Minibinder design review: Clostridium ribose 5-phosphate isomerase

This site on ribose 5-phosphate isomerase from Clostridium mixes two kinds of chemistry. Its helices present a few hydrophobic side chains among lysines, an arginine and several acids. A binder has to cover the nonpolar surface while accommodating charges of both signs, each of which is costly to take away from water without a partner.

Target sequence: MIDRYYKIIELLCTYYDIDINQSKDFLRSRENKYMFLLLMKKYDCVKKEELMNILKAKSSRSINYNVKKAEEKFLINKEFRDKYLYVEEEIEKML

Starting minibinder, 64 residues: SDEEDNKIMERAKELVAEYSSNLSPEAQAAVARFYRALADYMNGKGASASEVFDELRKFLRATR

Modelled complex:
Amino acid sequence: MIDRYYKIIELLCTYYDIDINQSKDFLRSRENKYMFLLLMKKYDCVKKEELMNILKAKSSRSINYNVKKAEEKFLINKEFRDKYLYVEEEIEKML
Amino acid sequence: SDEEDNKIMERAKELVAEYSSNLSPEAQAAVARFYRALADYMNGKGASASEVFDELRKFLRATR
């Protein structure tokens, strides 16, 4: 499970052409945070408490709010939707 | 909230309708599962919003 988390992070860094050591800066972007949240929800590879630490969230309610915003973006924005579906497909290949 | 969740589900239905022409047999099966999950969610029969979203994603992959 923790191994799955790191594989997903590695794939995200590769997809977005980001140094894995700078993955914290990746999550400062709203789109990137939304992508990350959708993947974490789908694959359930990180406990909610750890997710709060990673995102510097003050509460689980904040996480829930941002997950709903990410879902809304997925439904509305075709470009974001296509990116998510591509990344999800790549993850499914490595599982 | 329930009202916000319902708006999200209405948009999900709109997206499914956008992709629902010339469906392969696999995609036809997937859309049926989506509507079943959505109906169960809307009628309080135990389906979660997450389950509806999972079926939506499976349908969209089947149409690609």

The starting design meets the target with two helices. On binder helix 1, D5 forms a salt bridge with target K68, I8 and R11 lie against target L75, and L15 rests on target R81. On binder helix 3, F53 covers target E71 and L75, and L60 touches target F74. Binder R57 lies along target F74 and Y84, close to the like charge of target K42, and both it and binder R61 pair with target E88. The binder's last residue, R64, rests on target L85.

All structures and binding effects described here are computed predictions, however plausible, and none has been measured.

1. My read on L60Y with R61T, that is, L60->Y and R61->T: a predicted loss in affinity against the starting design. Binder L60 starts out against target F74, and binder R61 pairs with target E88. The variant has no reliable pose, so its new contacts are unknown. Tyrosine may be too bulky for the leucine's place, and threonine cannot supply a salt bridge, but the pair does not show which matters more. Neither mutation is kept.

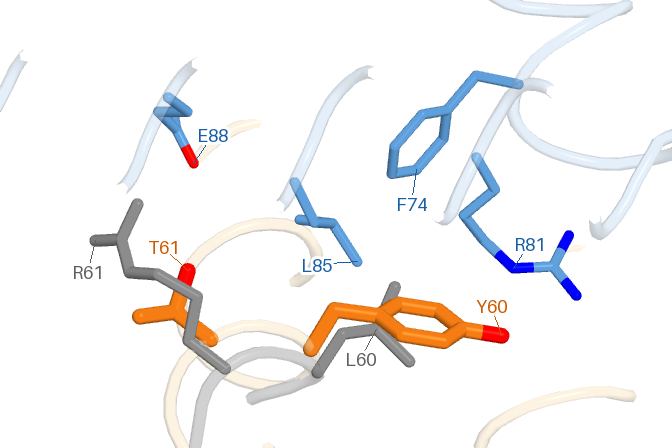
L60->Y and R61->T laid onto the earlier pose near target F74 and E88, with old side chains in gray, new ones in orange and target residues in blue. Each close-up shows one of several predicted models, with close polar atoms joined by dashes; some don't hold up in repeat predictions, and the text doesn't count them.

2. Note on R64->F: predicted binding goes down. Binder R64 sits just past the end of helix 3, against target L85. Phenylalanine is in principle a reasonable partner for a leucine, yet this variant cannot be placed on the target with confidence. Arginine's flexibility or charge may suit this edge of the site, where target D82 and E89 lie nearby. The starting design stands.

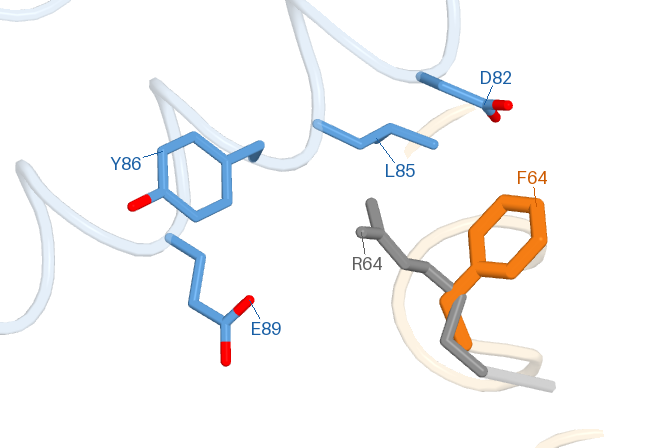
R64->F with target D82, L85, Y86 and E89.

3. L60->V is expected to weaken the complex with the target. Valine keeps this helix 3 position hydrophobic, but it is shorter than leucine and less comfortable in a helix. It may fail to reach target F74 as leucine does, although there is no dependable pose to confirm that. The binder keeps L60.

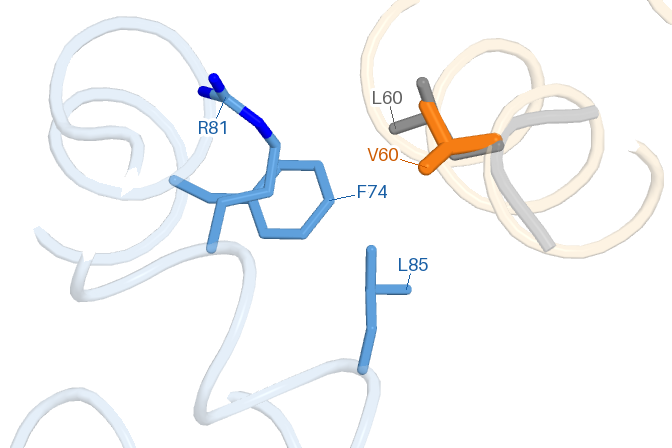
L60->V beside target F74, R81 and L85.

4. The binder bearing A49->Y and S50->A is predicted to outperform the starting design. On helix 3, binder A49 has no lasting contact, whereas Y49 lies against target K68 and E71 and hydrogen-bonds to E71. Tyrosine suits such a surface, because its ring can cover the carbon stems of charged side chains while its hydroxyl meets a carboxylate. Binder position 50 only grazes target K41 before and after. The contacts point toward the tyrosine, but this variant does not separate the two mutations. Both are carried forward.

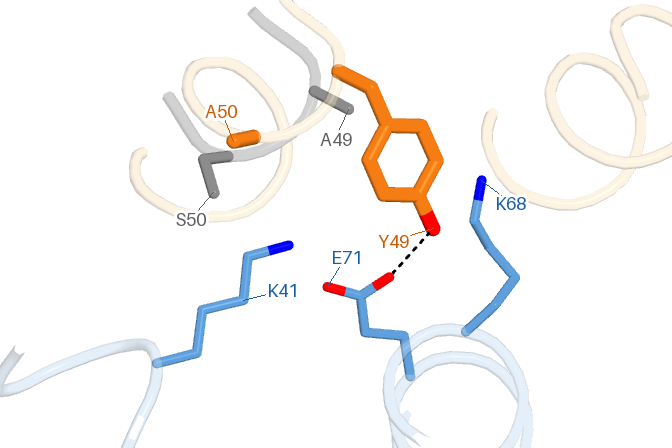
A49->Y and S50->A with target K41, K68 and E71.

5. The change is A50->D, and the modelled hold on the target is much tighter. Where binder A50 hardly reaches target K41, D50 forms a salt bridge with it. The new carboxylate also comes close to target E71, a like charge, so the attraction to the lysine apparently outweighs that repulsion. As the only mutation, the aspartate earns the credit. This variant, with Y49 and D50, becomes the best design so far.

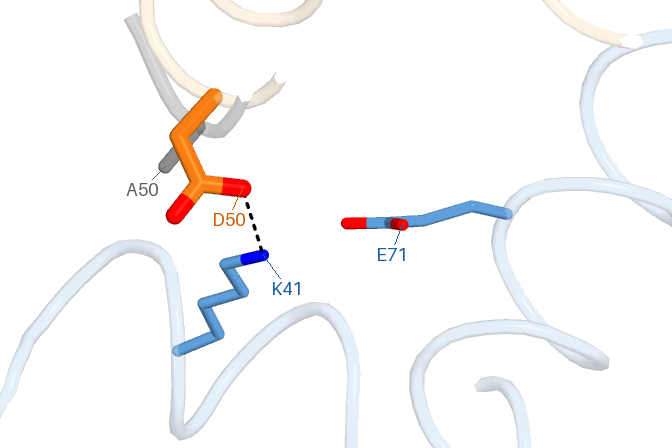
A50->D with target K41 and E71.

6. With R64->W applied, binding is predicted to be reduced. In the best design so far, binder R64 touches target L85 and also forms a salt bridge with target E89. Tryptophan keeps the L85 contact and adds target Y86, but gives up the charge. Elsewhere, binder Y19 gains a hydrogen bond to target R81 and binder R61 pairs with target E89, while packing is lost between binder I8 and target K68 and between binder R61 and target E88. The extra aromatic surface does not seem to repay these losses, and R64 stays.

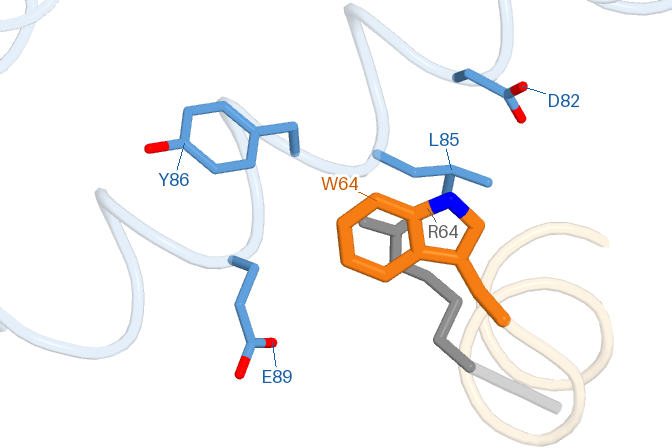
R64->W near target L85, Y86 and E89.

7. My read on Y49->L: a large loss in predicted affinity. Binder Y49 covers target K68 and E71 and hydrogen-bonds to the latter, while the leucine variant yields no trustworthy pose. Leucine offers neither a flat ring nor a hydroxyl, so hydrophobicity alone appears insufficient on this charged patch. The result isolates the value of the tyrosine, though not which part of it counts most. Y49 is retained.

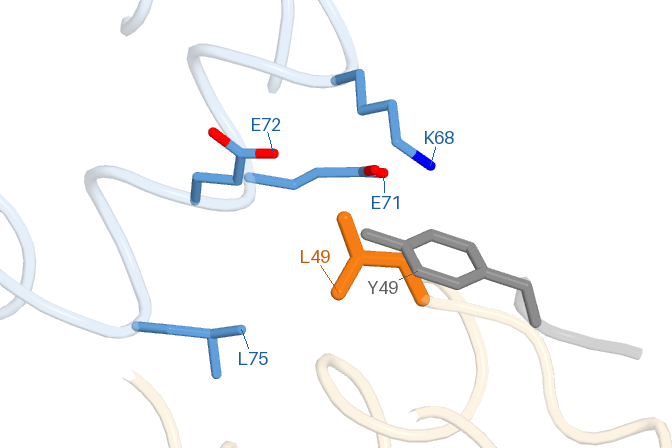
Y49->L with target K68, E71, E72 and L75.

8. Note on L15->V and A17->K: computed binding stays about level. On helix 1, binder V15 touches target L75 and R81 just as leucine does, and binder position 17 has no steady contact as either residue. Binder E18 gains a salt bridge with target R81, and binder Y19 gains hydrogen bonds to target R81 and D82, while binder R57 leaves target F74. The added polar contacts bring no net benefit, perhaps because water competes for them or the lost packing offsets them. Neither mutation is adopted.

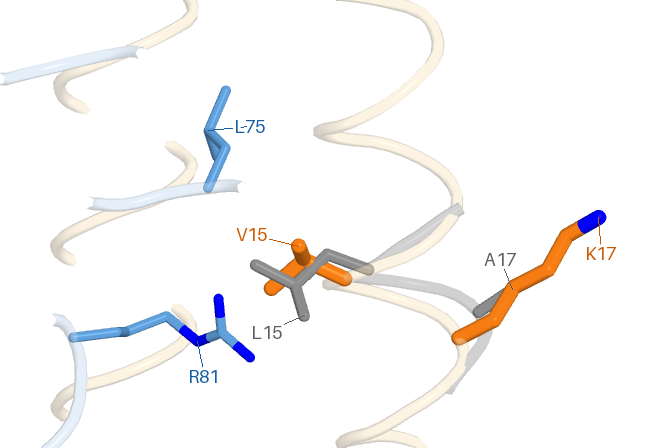
L15->V and A17->K, shown with target L75 and R81.

9. Together, L15->D, Y19->E, D50->E and R64->N are expected to weaken the complex greatly. No reliable pose emerges, so only the old contacts offer clues. Binder L15 covers target L75 and R81, and binder Y19 skims target K78, R81 and D82. Binder D50 pairs with target K41, and binder R64 meets target L85 and E89. Putting an acid against a leucine, lengthening one salt-bridge partner and removing another could each hurt, and the blame cannot be divided. All four mutations are dropped.

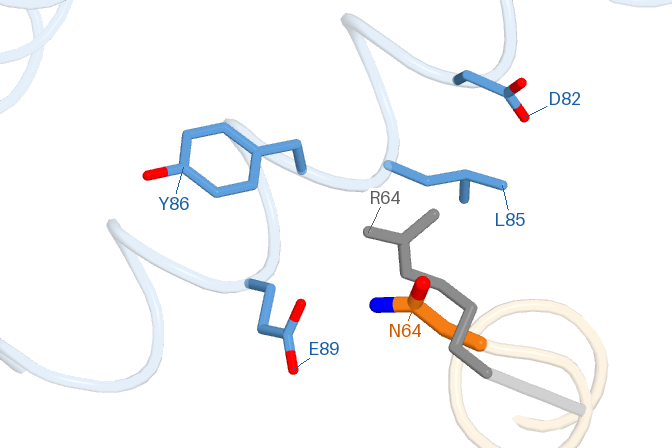
R64->N laid onto the earlier pose, with target D82, L85, Y86 and E89.

10. The binder bearing M9->L, S21->H, V31->A and L56->A outperforms the best design so far in predicted binding. Binder positions 9 (helix 1), 21 (a loop) and 31 (helix 2) have no steady target contact before or after. On helix 3, A56 gives up the leucine's faint touch on target F74 and L75. Elsewhere, binder Y19 gains a hydrogen bond to target R81, binder R57 replaces R61 in packing against target E88, and binder I8 eases off target L75. These contacts do not clearly explain the gain, which may come from the binder's helices settling differently against one another. All four mutations are carried forward, with none singled out.

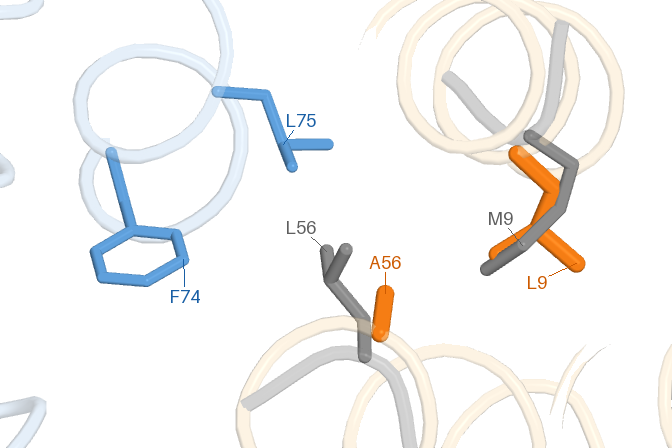
L56->A and M9->L, shown with target F74 and L75.

11. The changes are E4->K and R57->A, and the predicted hold on the target is looser. Binder R57 stretches across target K42, F74 and E88 and forms a salt bridge with E88, so both its stem and its charge are in use. The variant adopts a different pose, with binder A57 against target L75. Binder position 4, on helix 1, moves from brushing target K68 to brushing target L85. Losing the arginine plausibly lets the binder shift, but the charge reversal may contribute too. Both mutations are set aside.

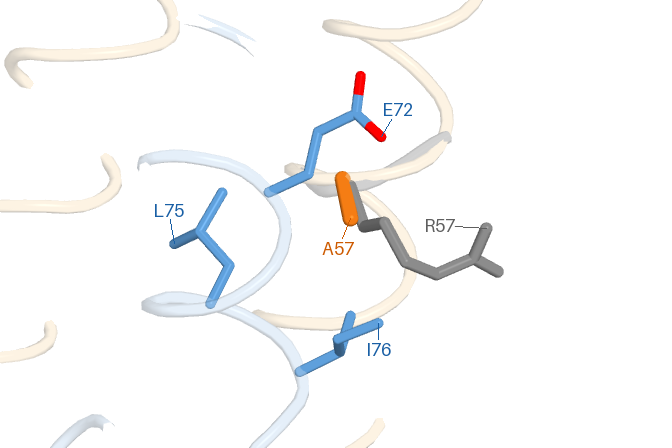
R57->A with the old binder laid onto the new pose, near target E72, L75 and I76.

12. With I8->E applied, modelled binding is sharply reduced. Binder I8, on helix 1, now makes only glancing contact with target K68 and L75, yet the glutamate variant has no convincing pose. A carboxylate here may be partly shielded from water by target L75 and I76, or repelled by target E72. Light contact evidently does not make a position free to take any side chain. I8 remains.

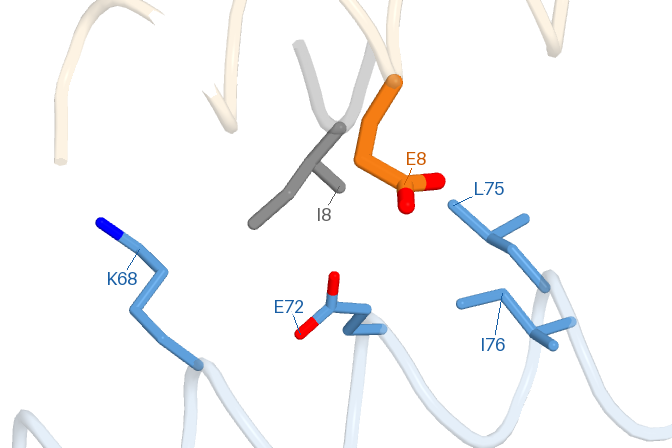
I8->E laid onto the earlier pose, with target K68, E72, L75 and I76.

13. My read on R11->F with Y19->D: a large predicted loss in affinity. Binder R11 lies against target I76, whereas F11 meets target L75 and R81. Binder D19 loses the tyrosine's hydrogen bond to target R81 and finds no steady partner. Binder E4 takes over from D5 in pairing with target K68, binder E14 pairs with target R81, and binder L60 gains target L85. However, binder A12 and L15 both lose target L75. The new ring may displace that close packing, though its effect cannot be separated from the aspartate's. Neither mutation is kept.

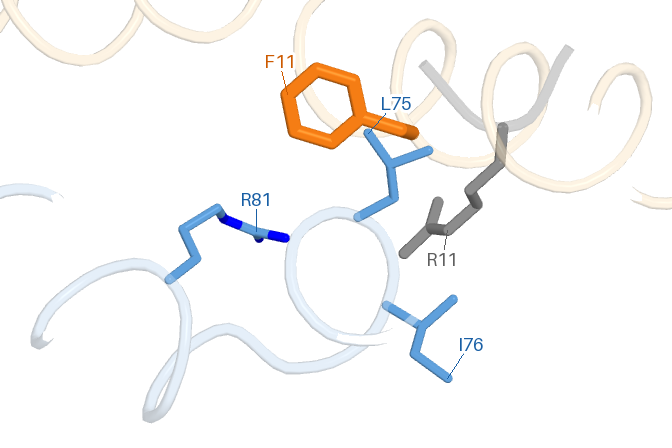
R11->F with target L75, I76 and R81.

14. Note on L15->V and A39->G: predicted binding stays roughly where it is. This time binder V15 only skims target L75 and R81, while binder L60 picks up a contact with R81. Binder position 39, on helix 2, has no steady target contact either way. Together with variant 8, this suggests that position 15 tolerates a smaller hydrophobic residue. The best design so far is unchanged.

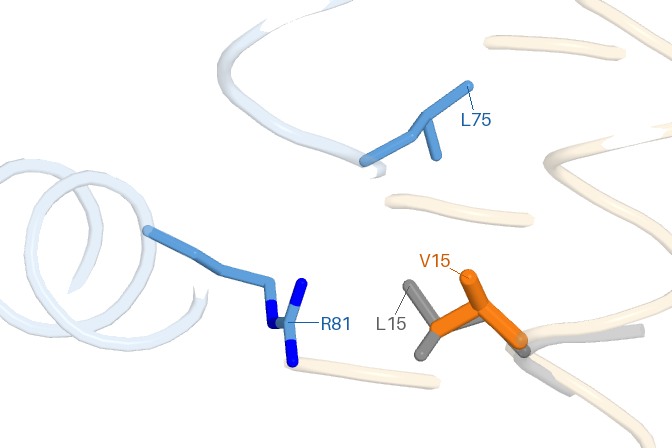
L15->V beside target L75 and R81.

15. A12->I is expected to weaken the complex severely. Both side chains touch target L75 from helix 1, and the losses appear on helix 3, where binder Y49 comes away from target K68 and binder R57 from target F74. A likely reading is that alanine fits a narrow space, and the larger, branched isoleucine props the surfaces apart. A12 is retained.

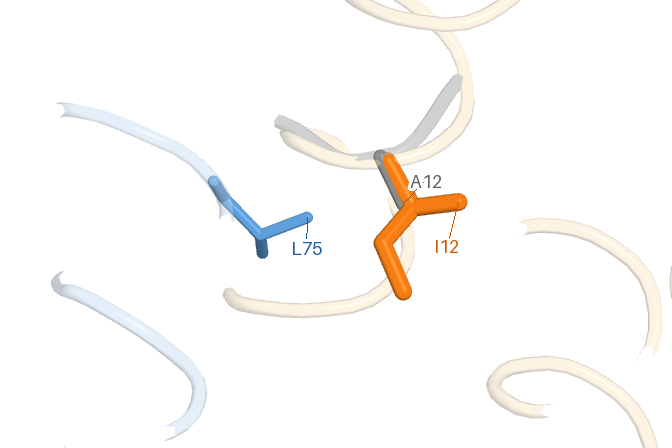
A12->I against target L75.

16. The binder bearing L60->A is predicted to fall far short of the best design so far. Binder L60 rests on target F74, and the alanine variant cannot be positioned reliably. A methyl group is probably too short to reach that ring. Valine also loses ground here in variant 3, as does the tyrosine-containing pair in variant 1, which suggests a preference for leucine's size and shape. L60 stays.

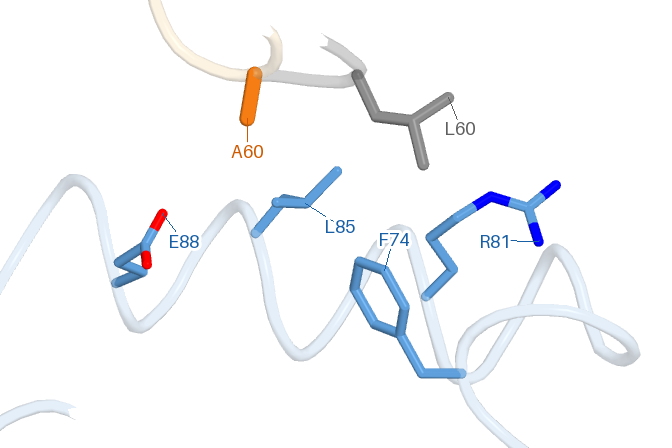
L60->A laid onto the earlier pose, with target F74, R81, L85 and E88.

17. The changes are I8->S, L15->I, F53->Y and R64->K, and the computed hold on the target is much looser. Binder F53 covers target E71, F74 and L75. The variant sits in a different pose, where binder Y53 touches target F74 and E88 and hydrogen-bonds to target K42 and E88. Binder S8 and I15 have no steady contact, whereas their predecessors reach target L75, and binder K64 trades target L85 for a salt bridge with target E89. The added hydroxyl may draw the ring toward polar partners as helix 1 loses its grip, but no single cause is established. The variant is not adopted.

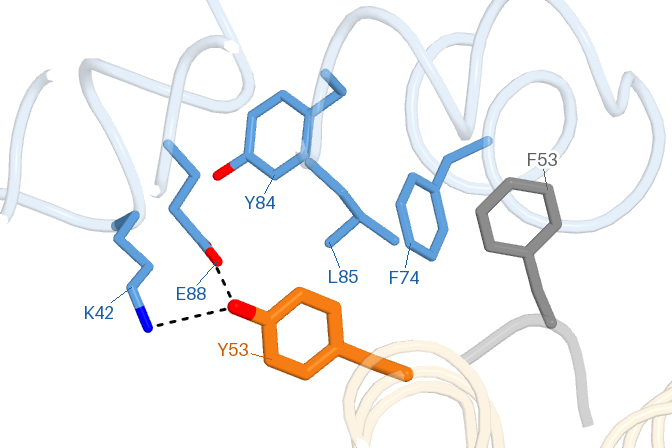
F53->Y with the old binder laid onto the new pose, near target K42, F74 and E88.

The best design overall is variant 10, which differs from the start by M9->L, S21->H, V31->A, A49->Y, S50->D and L56->A. Its predicted binding is far better than that of the starting design, and its interface is modelled with confidence.

Final sequence: SDEEDNKILERAKELVAEYSHNLSPEAQAAAARFYRALADYMNGKGASYDEVFDEARKFLRATR

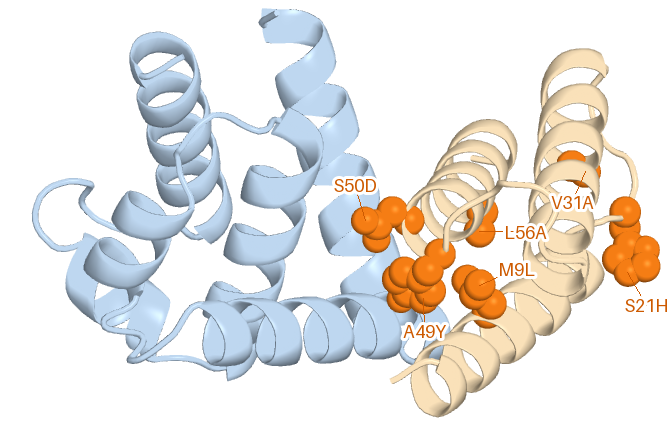
The whole final complex, with the target in pale blue, the binder in pale orange and side chains that differ from the start as orange spheres.

The predictions favor a closely fitted nonpolar center over target F74 and L75. On the binder, that means a small residue at position 12, leucine at 60, isoleucine rather than an acid at 8, and leucine or valine at 15. Binder F53 spans both target residues, although it is never varied alone.

Around that center, the predictions favor side chains matched to individual target charges. The clearest cases are binder Y49, against target K68 and E71, and binder D50, paired with target K41. Arginine is preferred to an aromatic residue at binder position 64. Binder R57 and R61 at target E88, binder Y19 at target R81 and binder D5 at target K68 look worth keeping, on less direct evidence. The changes to avoid are added bulk at 12, a shorter side chain at 60, an acid at 8, and plain hydrophobic replacements at 49 and 64, where this target appears to want both packing and a polar tip.